# Designing a minibinder against N-alpha-acetyltransferase 30

The target is N-alpha-acetyltransferase 30 from Trichomonascaceae: MTVILTPYRSDLEEEQVAAISELVAKDLSEPYSVYVYLYFLKEWPGLSFVAMDGDKIIGTIVCSLRSHHERRLRGYIAMLTVHEDYRGHGYAKQLIKAAVENLAAKGADEVTLETEVTNFAALNLYQNMGFIRAKRYHRYYLNTSDAFRLILPLTKKSTIPLAFLEPSIETSFMDKLKNASIA

The starting binder, and first parent sequence: MSEEDRVSPESIEAAREFIEKHAPDMSPILQETLGLMLKEVEKSGSKKPFHPLLHFLSIFFENFEDIF

In silico complex, binder last:
């Protein structure tokens, strides 16, 4: 068994996308629409990775990189899955590491994701890799479970509140009140 | 489909209006993706495709969760 991590190739035929779709649909108790990860793969070519055993895709991590409030770049892990028969071998950690290193190289200030508050395996995995709990969402999932948003700070900008990242010497008192409710 | 699995027409309309309002700020790929997901929700009236649509919107719009 020789598993290789490789970047998802955005120029590949529909076949690799279909294989990723099958893997994700099989693994998730609440599968996303195929449109969601097709969107990520098309919009951010080169941010996602697959784990391969020969020609078989046995794991994937799907990511995006967006400006956050025009002040910093936020990486996002939309999806991470490893085939049931391949779990317990550290492939999820390897996929996360590859994705995070790539996002960092592309200028991400932080990486975020959501997971169920009761998913102790995922929480332990991410927290051992340096992710911290940033926010809790009430009844986030269809099964009414809460989610944690986890964040991995990569740069100094990630740790500074938004109001302090942009000078606002022209900002009026009323504009500051409006912006504080947003921040 | 049980009553617990249904989405009110008002909730679907609110999501549609939100998407239409923010369409000028979206890439063509994002607009197409949301359009396909919204059509699936409108066809079924079900929470099953609706919840992923709301979650997907929350990725791109700060404070979207506070609306719903």
């Amino acid at each position: 068994m020789t598993v290789i991590l490789t970047p998802y190739r955005s120029d590949l035929e529909e076949e690799q996308v279909a294989a990723i779709s099958e893997l994700v649909a099989k693994d998730l108790s609440e599968p996303y629409s195929v449109y969601v990860y097709l969107y990520f793969l098309k919009e951010w070519p080169g941010l996602s990775f697959v784990a391969m055993d020969g020609d078989k895709i046995i794991g994937t991590i799907v990511c995006s990189l967006r400006s956050h409030h025009e002040r910093r770049l936020r990486g996002y892990i939309a999806m991470l899955t490893v085939h049931e028969d391949y779990r317990g071998h550290g492939y999820a950690k390897q996929l996360i590491k590859a994705a995070v290193e790539n996002l960092a190289a592309k200028g991400a200030d932080e990486v975020t994701l959501e997971t169920e508050v009761t998913n102790f395996a995922a929480l332990n995995l991410y927290q051992n890799m340096g992710f911290i709990r940033a926010k809790r969402y009430h009844r986030y999932y269809l099964n009414t479970s809460d989610a944690f948003r986890l964040i991995l700070p990569l740069t100094k900008k990630s740790t500074i509140p938004l109001a302090f990242l942009e000078p606002s010497i022209e900002t009026s008192f009323m504009d500051k009140l409006k912006n504080a409710s947003i921040a | 489909m049980s009553e617990e699995d249904r989405v009110s027409p008002e909730s679907i309309e609110a999501a549609r209006e939100f998407i239409e309002k923010h369409a000028p700020d979206m890439s063509p790929i994002l607009q197409e993706t949301l359009g396909l997901m919204l059509k699936e929700v409108e066809k079924s009236g079900s929470k099953k495709p609706f919840h992923p649509l709301l979650h997907f919107l929350s990725i791109f719009f700060e404070n979207f969760e506070d609306i719903f």

All structures and outcomes here are computed predictions rather than measurements.

1. With His51 to Leu and Glu62 to Tyr, predicted binding is weaker than in the parent sequence, which stays. His51, in helix 3, hydrogen-bonds to the backbone of target Tyr140 and Leu142 and rests against Tyr141 and Leu142. Binder Glu62, in a loop, hydrogen-bonds to target His69. The candidate cannot be placed reliably, and either change could be responsible.

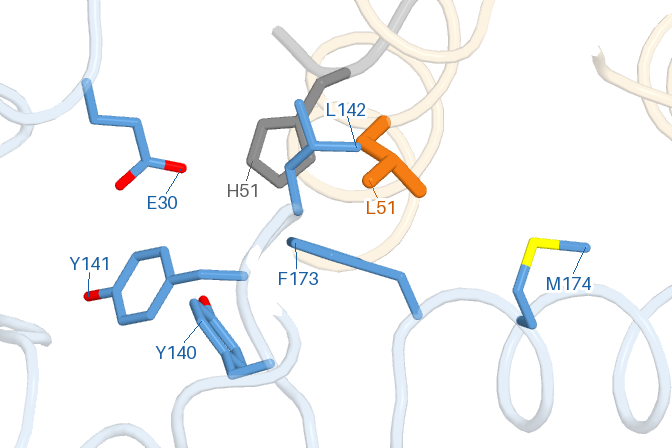
His51 to Leu near target Glu30, Tyr140, Tyr141 and Leu142, with the old side chain gray, the new one orange and target residues blue. The close-ups each come from a single predicted structure, whose polar contacts are dashed; the text goes by what most predictions agree on, which may be fewer bonds.

2. Ile29 to Leu with Met37 to Lys makes a weaker predicted binder and is dropped. In helix 2, Ile29 lies against target Tyr39, Lys42 and Glu43, and binder Met37 against target Tyr35 and Val36. A charge may suit that second, hydrophobic patch poorly, but the placement is uncertain and neither change is isolated.

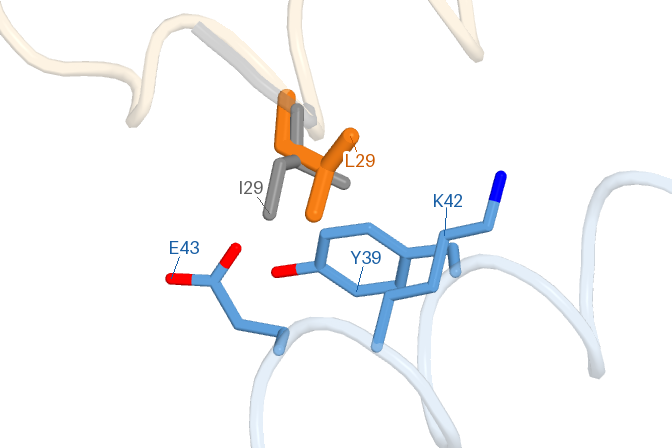
Ile29 to Leu, overlaid on the parent's pose, with target Tyr39, Lys42 and Glu43.

3. Met37 to Phe yields a binder expected to grip less firmly than the parent sequence, so Met stays. No dependable binding mode emerges, but a broad, rigid ring may fit badly beside target Tyr35 and Val36, hydrophobic though it is.

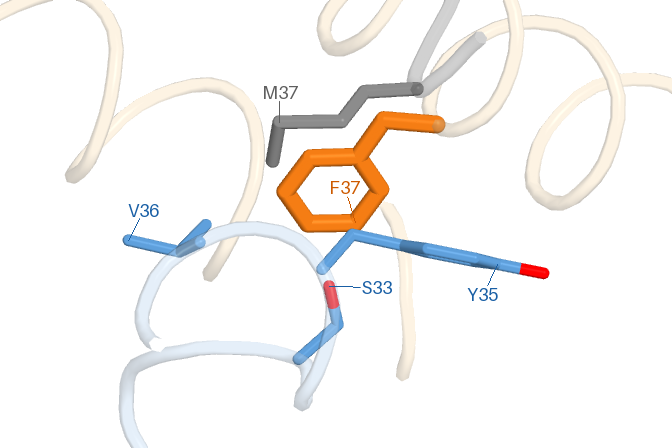
Met37 to Phe beside target Ser33, Tyr35 and Val36.

4. In the Leu36 to Val candidate, modelled binding is weaker, and the parent sequence stands. Leu36 reaches from helix 2 to target Tyr35. The shorter valine may fail to reach that ring, though the model is too uncertain to show it.

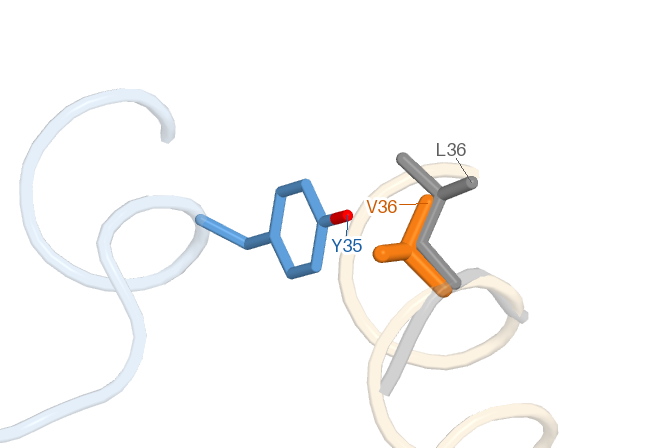
Leu36 to Val, overlaid on the parent's pose, with target Tyr35.

5. His51 to Asp with Ser58 to Glu makes a far weaker predicted binder and is discarded. Ser58, in helix 3, only grazes target Tyr140. Aspartate cannot donate hydrogen bonds to the target backbone as histidine can, a plausible cost, but there is no trustworthy structure and the glutamate may contribute.

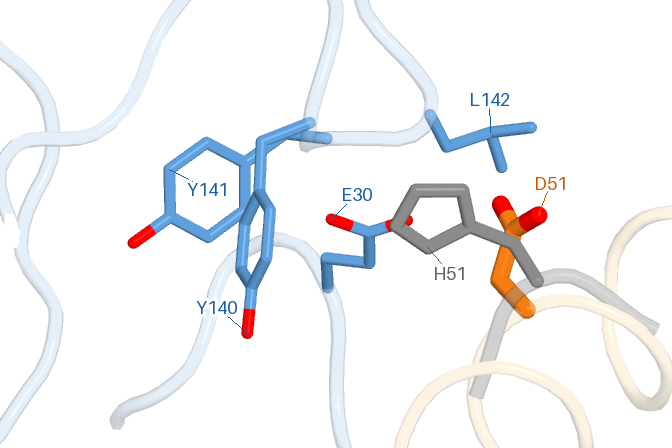
His51 to Asp, overlaid on the parent's pose, with target Glu30, Tyr140, Tyr141 and Leu142.

6. Leu30 to Val with Glu62 to Ser gives a far looser predicted grip and is not kept. Both changes shorten a contacting side chain: Leu30, in helix 2, meets target Tyr39, and the binder's Glu62 meets target His69. Lost reach at either site could explain it, though the new contacts are unresolved.

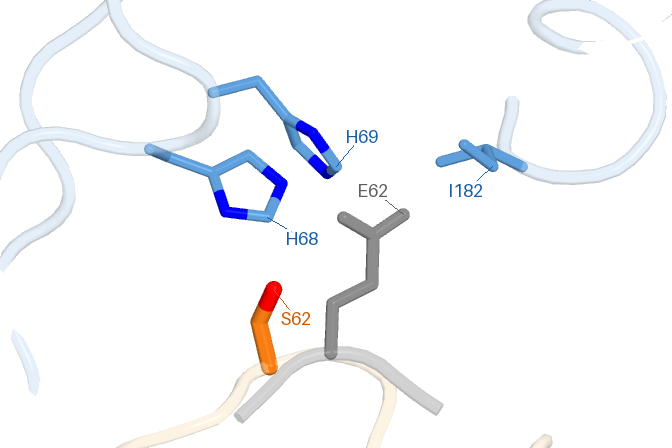
Glu62 to Ser, overlaid on the parent's pose, with target His68, His69 and Ile182.

7. With Leu30 to Trp and Lys47 to Leu, computed binding is far weaker, and the parent sequence remains. Lys47, in helix 3, just brushes target Leu142. Tryptophan may be too bulky for leucine's place against target Tyr39, but two changes and an unsettled pose leave the cause open.

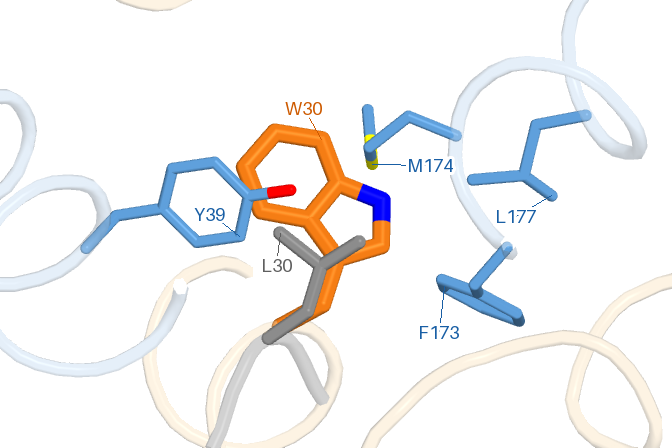
Leu30 to Trp near target Tyr39, Phe173, Met174 and Leu177.

8. Leu30 to Lys alone makes a far weaker predicted binder, so Leu stays. Although it gives no reliable complex, this candidate isolates the position. With the valine and tryptophan results, it suggests that target Tyr39 prefers a nonpolar partner of about leucine's size.

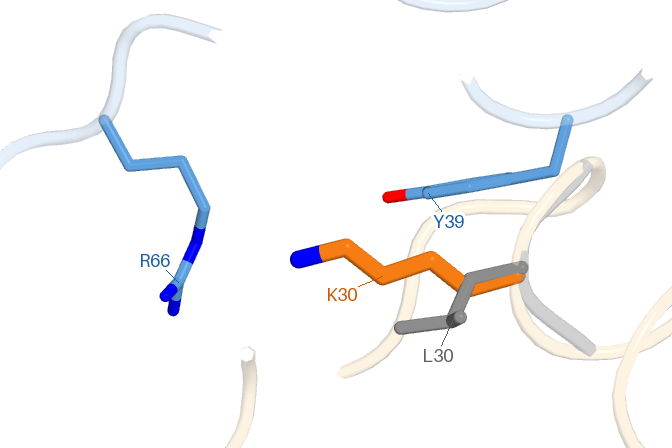
Leu30 to Lys, overlaid on the parent's pose, with target Tyr39 and Arg66.

9. Met37 to Ile yields a binder predicted to grip more firmly, and it becomes the parent sequence. Isoleucine keeps the contact with target Tyr35 but leaves Val36, and the binder shifts. Its Glu40 now lies against target Tyr35 and hydrogen-bonds to Ser33, while its His51 trades a hydrogen bond to the target's Tyr140 backbone for one to Glu30. Binder Ser27 loses its bond to target Glu43. A compact, branched side chain may seat helix 2 better than Met, Lys or Phe does.

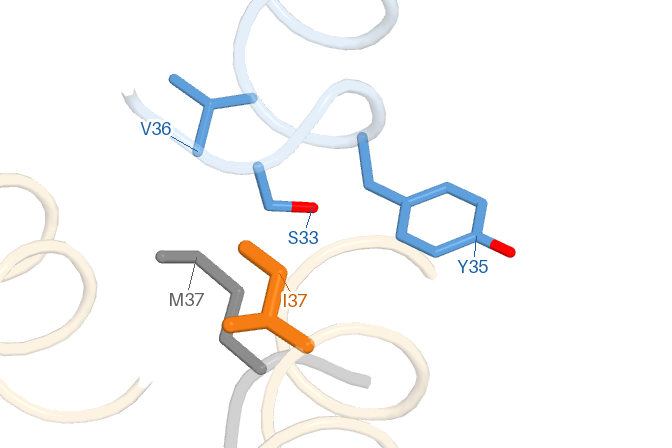
Met37 to Ile beside target Ser33, Tyr35 and Val36.

10. With Thr33 to Val and His55 to Arg, predicted binding is stronger, and both changes enter the parent sequence. In helix 2, valine keeps threonine's contacts with target Tyr35 and Tyr39 while replacing a hydroxyl with a methyl. In helix 3, histidine rests on target Tyr140 and bonds to its backbone. Arginine instead forms a salt bridge with target Glu30, hydrogen-bonds to that residue's backbone and lies against Tyr32, Tyr140 and Tyr141. An acid among aromatic rings should suit arginine, though neither change is tested alone. As the pose adjusts, binder Ser27 and His51 recover their original hydrogen bonds, those gained in the previous candidate go, and the binder's Phe60 backbone bonds to target Arg66.

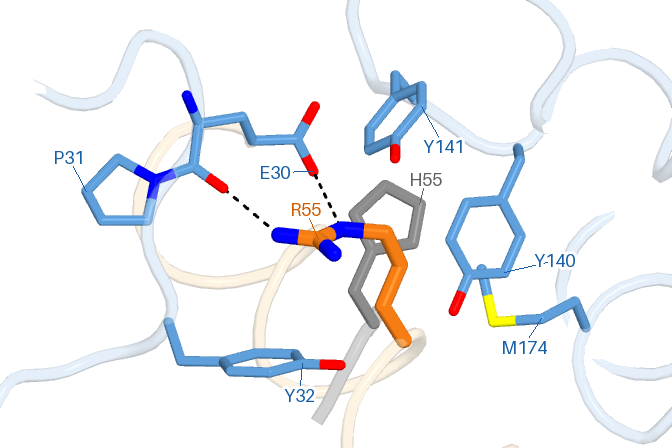
His55 to Arg among target Glu30, Tyr32, Tyr140 and Tyr141.

11. Val33 to Ile with Asn63 to Glu makes a weaker modelled binder and is dropped. Loop position 63 has no lasting contact either way. Ile33 keeps target Tyr35 but loses Tyr39, and the binder moves: its Ile37 leaves target Ser33 and Tyr35, and its His51 loses the bond to the target's Leu142 backbone. The extra carbon may unseat helix 2, and new contacts with target Lys42, Tyr137 and Tyr140 apparently do not compensate.

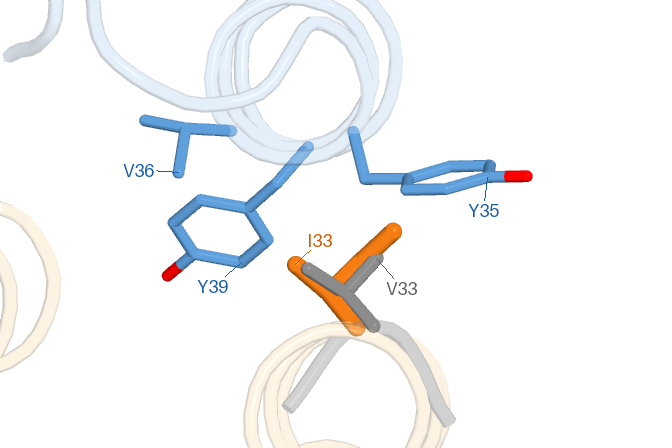
Val33 to Ile beside target Tyr35, Val36 and Tyr39.

12. His51 to Leu with Ile67 to Glu gives a far looser computed grip, and neither is retained. Ile67, in the binder's tail, has no stable partner on the target. The complex is poorly defined, but every candidate replacing His51 has fared worse, which hints that its hydrogen bonds matter, although each carried a second change.

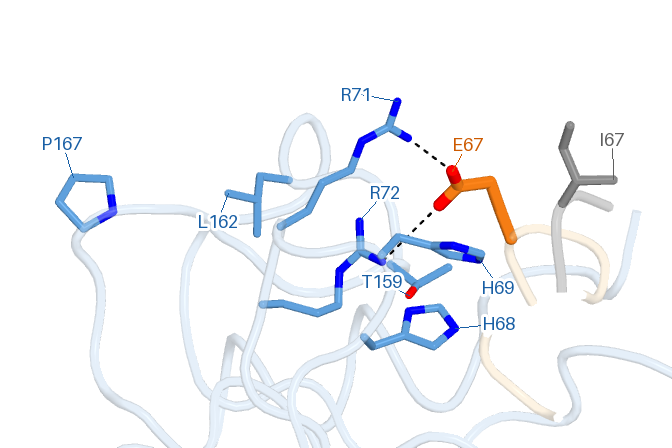
Ile67 to Glu with target His68, His69, Arg71 and Arg72.

13. With Pro52 to Arg and Ser58 to Val, predicted binding is far weaker, so the parent sequence holds. Pro52, in helix 3, sits against target Glu30 and Tyr32, while binder Ser58 only skims target Tyr140. A second arginine might crowd the site that binder Arg55 uses, or valine might destabilize the helix. No credible pose is available to decide.

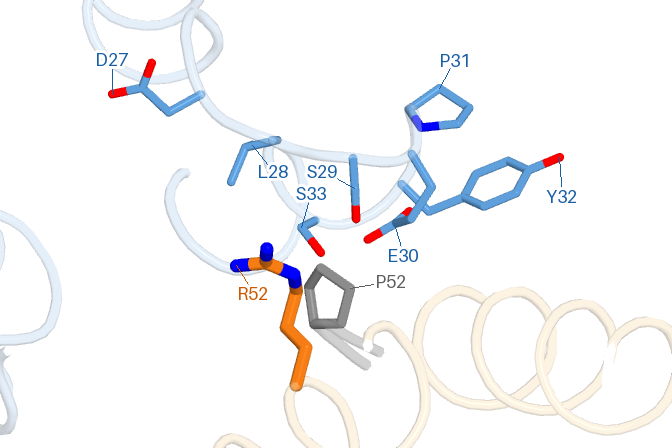
Pro52 to Arg beside the target stretch from Asp27 to Ser33.

14. Ala15 to Met with Glu62 to Arg makes a far weaker predicted binder and is set aside. Ala15, in helix 1, makes no regular contact, whereas Glu62 hydrogen-bonds to target His68 in this parent sequence. The charge reversal is the likelier cause, but that is an inference without a reliable structure.

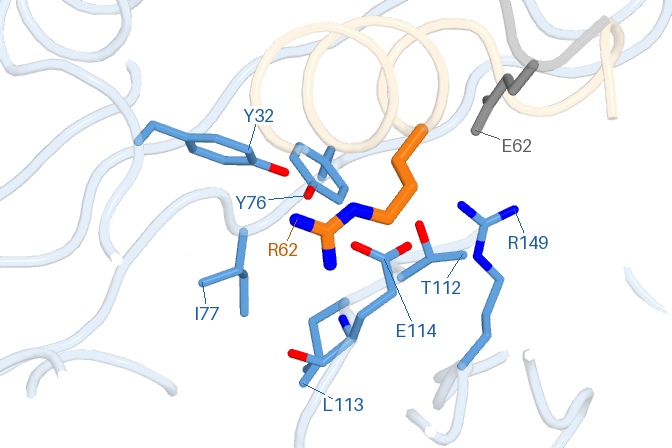
Glu62 to Arg, overlaid on the parent's pose, with target Tyr32, Tyr76, Glu114 and Arg149.

15. Ile59 to Leu with Phe60 to Ile yields a binder expected to grip more firmly, and it becomes the parent sequence. These helix 3 positions keep their partners: 59 meets target Tyr76, and 60 meets target Arg66 through packing and a backbone hydrogen bond. The differences appear elsewhere as the binder resettles. Its Ile29 reaches target Lys42, its Glu40 bonds to target Ser33, and its His51 switches from the target's Tyr140 backbone to Glu30. The new shapes may improve the overall seating, but neither can be credited alone.

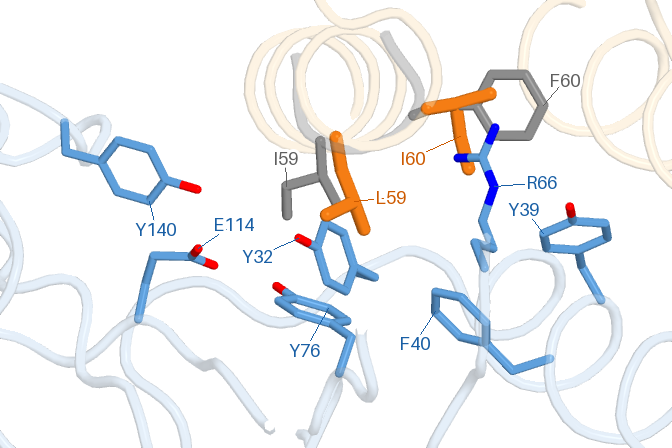
Ile59 to Leu and Phe60 to Ile with target Tyr39, Phe40, Arg66 and Tyr76.

16. With Ile29 to Thr and Ile67 to Leu, computed binding is about as strong as in the parent sequence, which is kept. Threonine still lies against target Tyr39 and Lys42, and binder position 67 remains without a fixed partner. Position 29 therefore seems to tolerate a smaller, more polar branched residue.

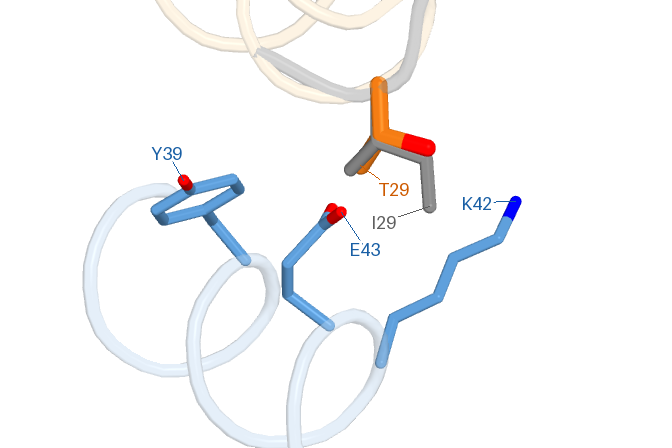
Ile29 to Thr with target Tyr39, Lys42 and Glu43, the parent overlaid on the candidate's pose.

17. Glu20 to Arg with Glu65 to Pro makes a far weaker predicted binder and is discarded. Neither position, in helix 1 and the tail respectively, holds a target contact before or after. The binder shifts and its Phe56 leaves target Tyr32, but the contacts do not explain so large a loss.

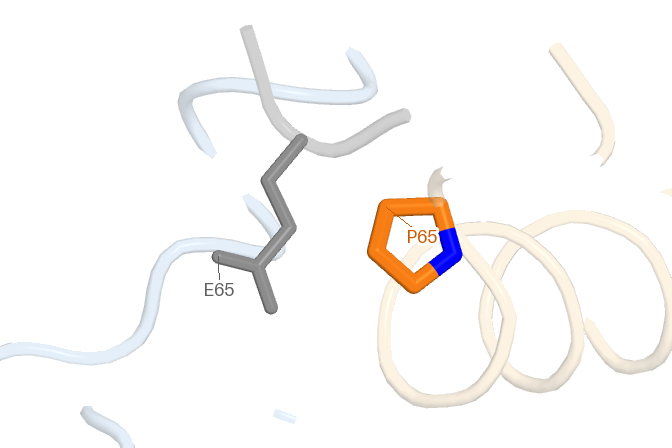
Glu65 to Pro, the parent overlaid on the candidate's pose, with no target residue near enough to draw.

The best design is candidate 15, predicted to bind far better than the start. It carries Thr33 to Val, Met37 to Ile, His55 to Arg, Ile59 to Leu and Phe60 to Ile.

Its sequence: MSEEDRVSPESIEAAREFIEKHAPDMSPILQEVLGLILKEVEKSGSKKPFHPLLRFLSLIFENFEDIF

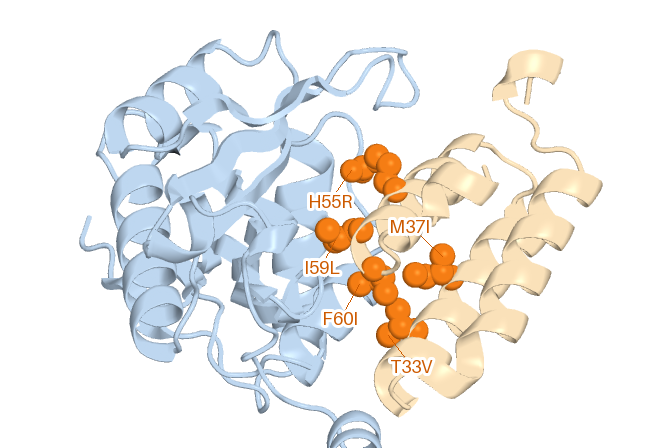
The final complex, with the target pale blue, the binder pale orange and side chains that differ from the start as orange spheres.

Against target Tyr35 and Tyr39, the predictions favor closely sized aliphatic side chains on binder helix 2: Leu30, Val33, Leu36 and Ile37, with Ile or Thr at 29. Binder Ser27 and Glu40 flank this strip, hydrogen-bonding to target Glu43 and Ser33 respectively.

On helix 3 they favor hydrogen-bonding His51, compact Pro52 and positively charged Arg55, facing the target loops around Glu30 and Tyr141. Binder Phe56 covers target Tyr32, Val36, Tyr39 and Phe40. The binder's aliphatic Leu59 and Ile60 meet target Tyr76 and Arg66, and its Glu62 gives target His69 an acidic partner.

The predictions argue most directly against Lys at binder position 30, Val at 36 and Phe at 37. Paired changes also caution against enlarging Val33 or replacing His51, Pro52 or Glu62, and against assuming that positions outside the interface are free to vary.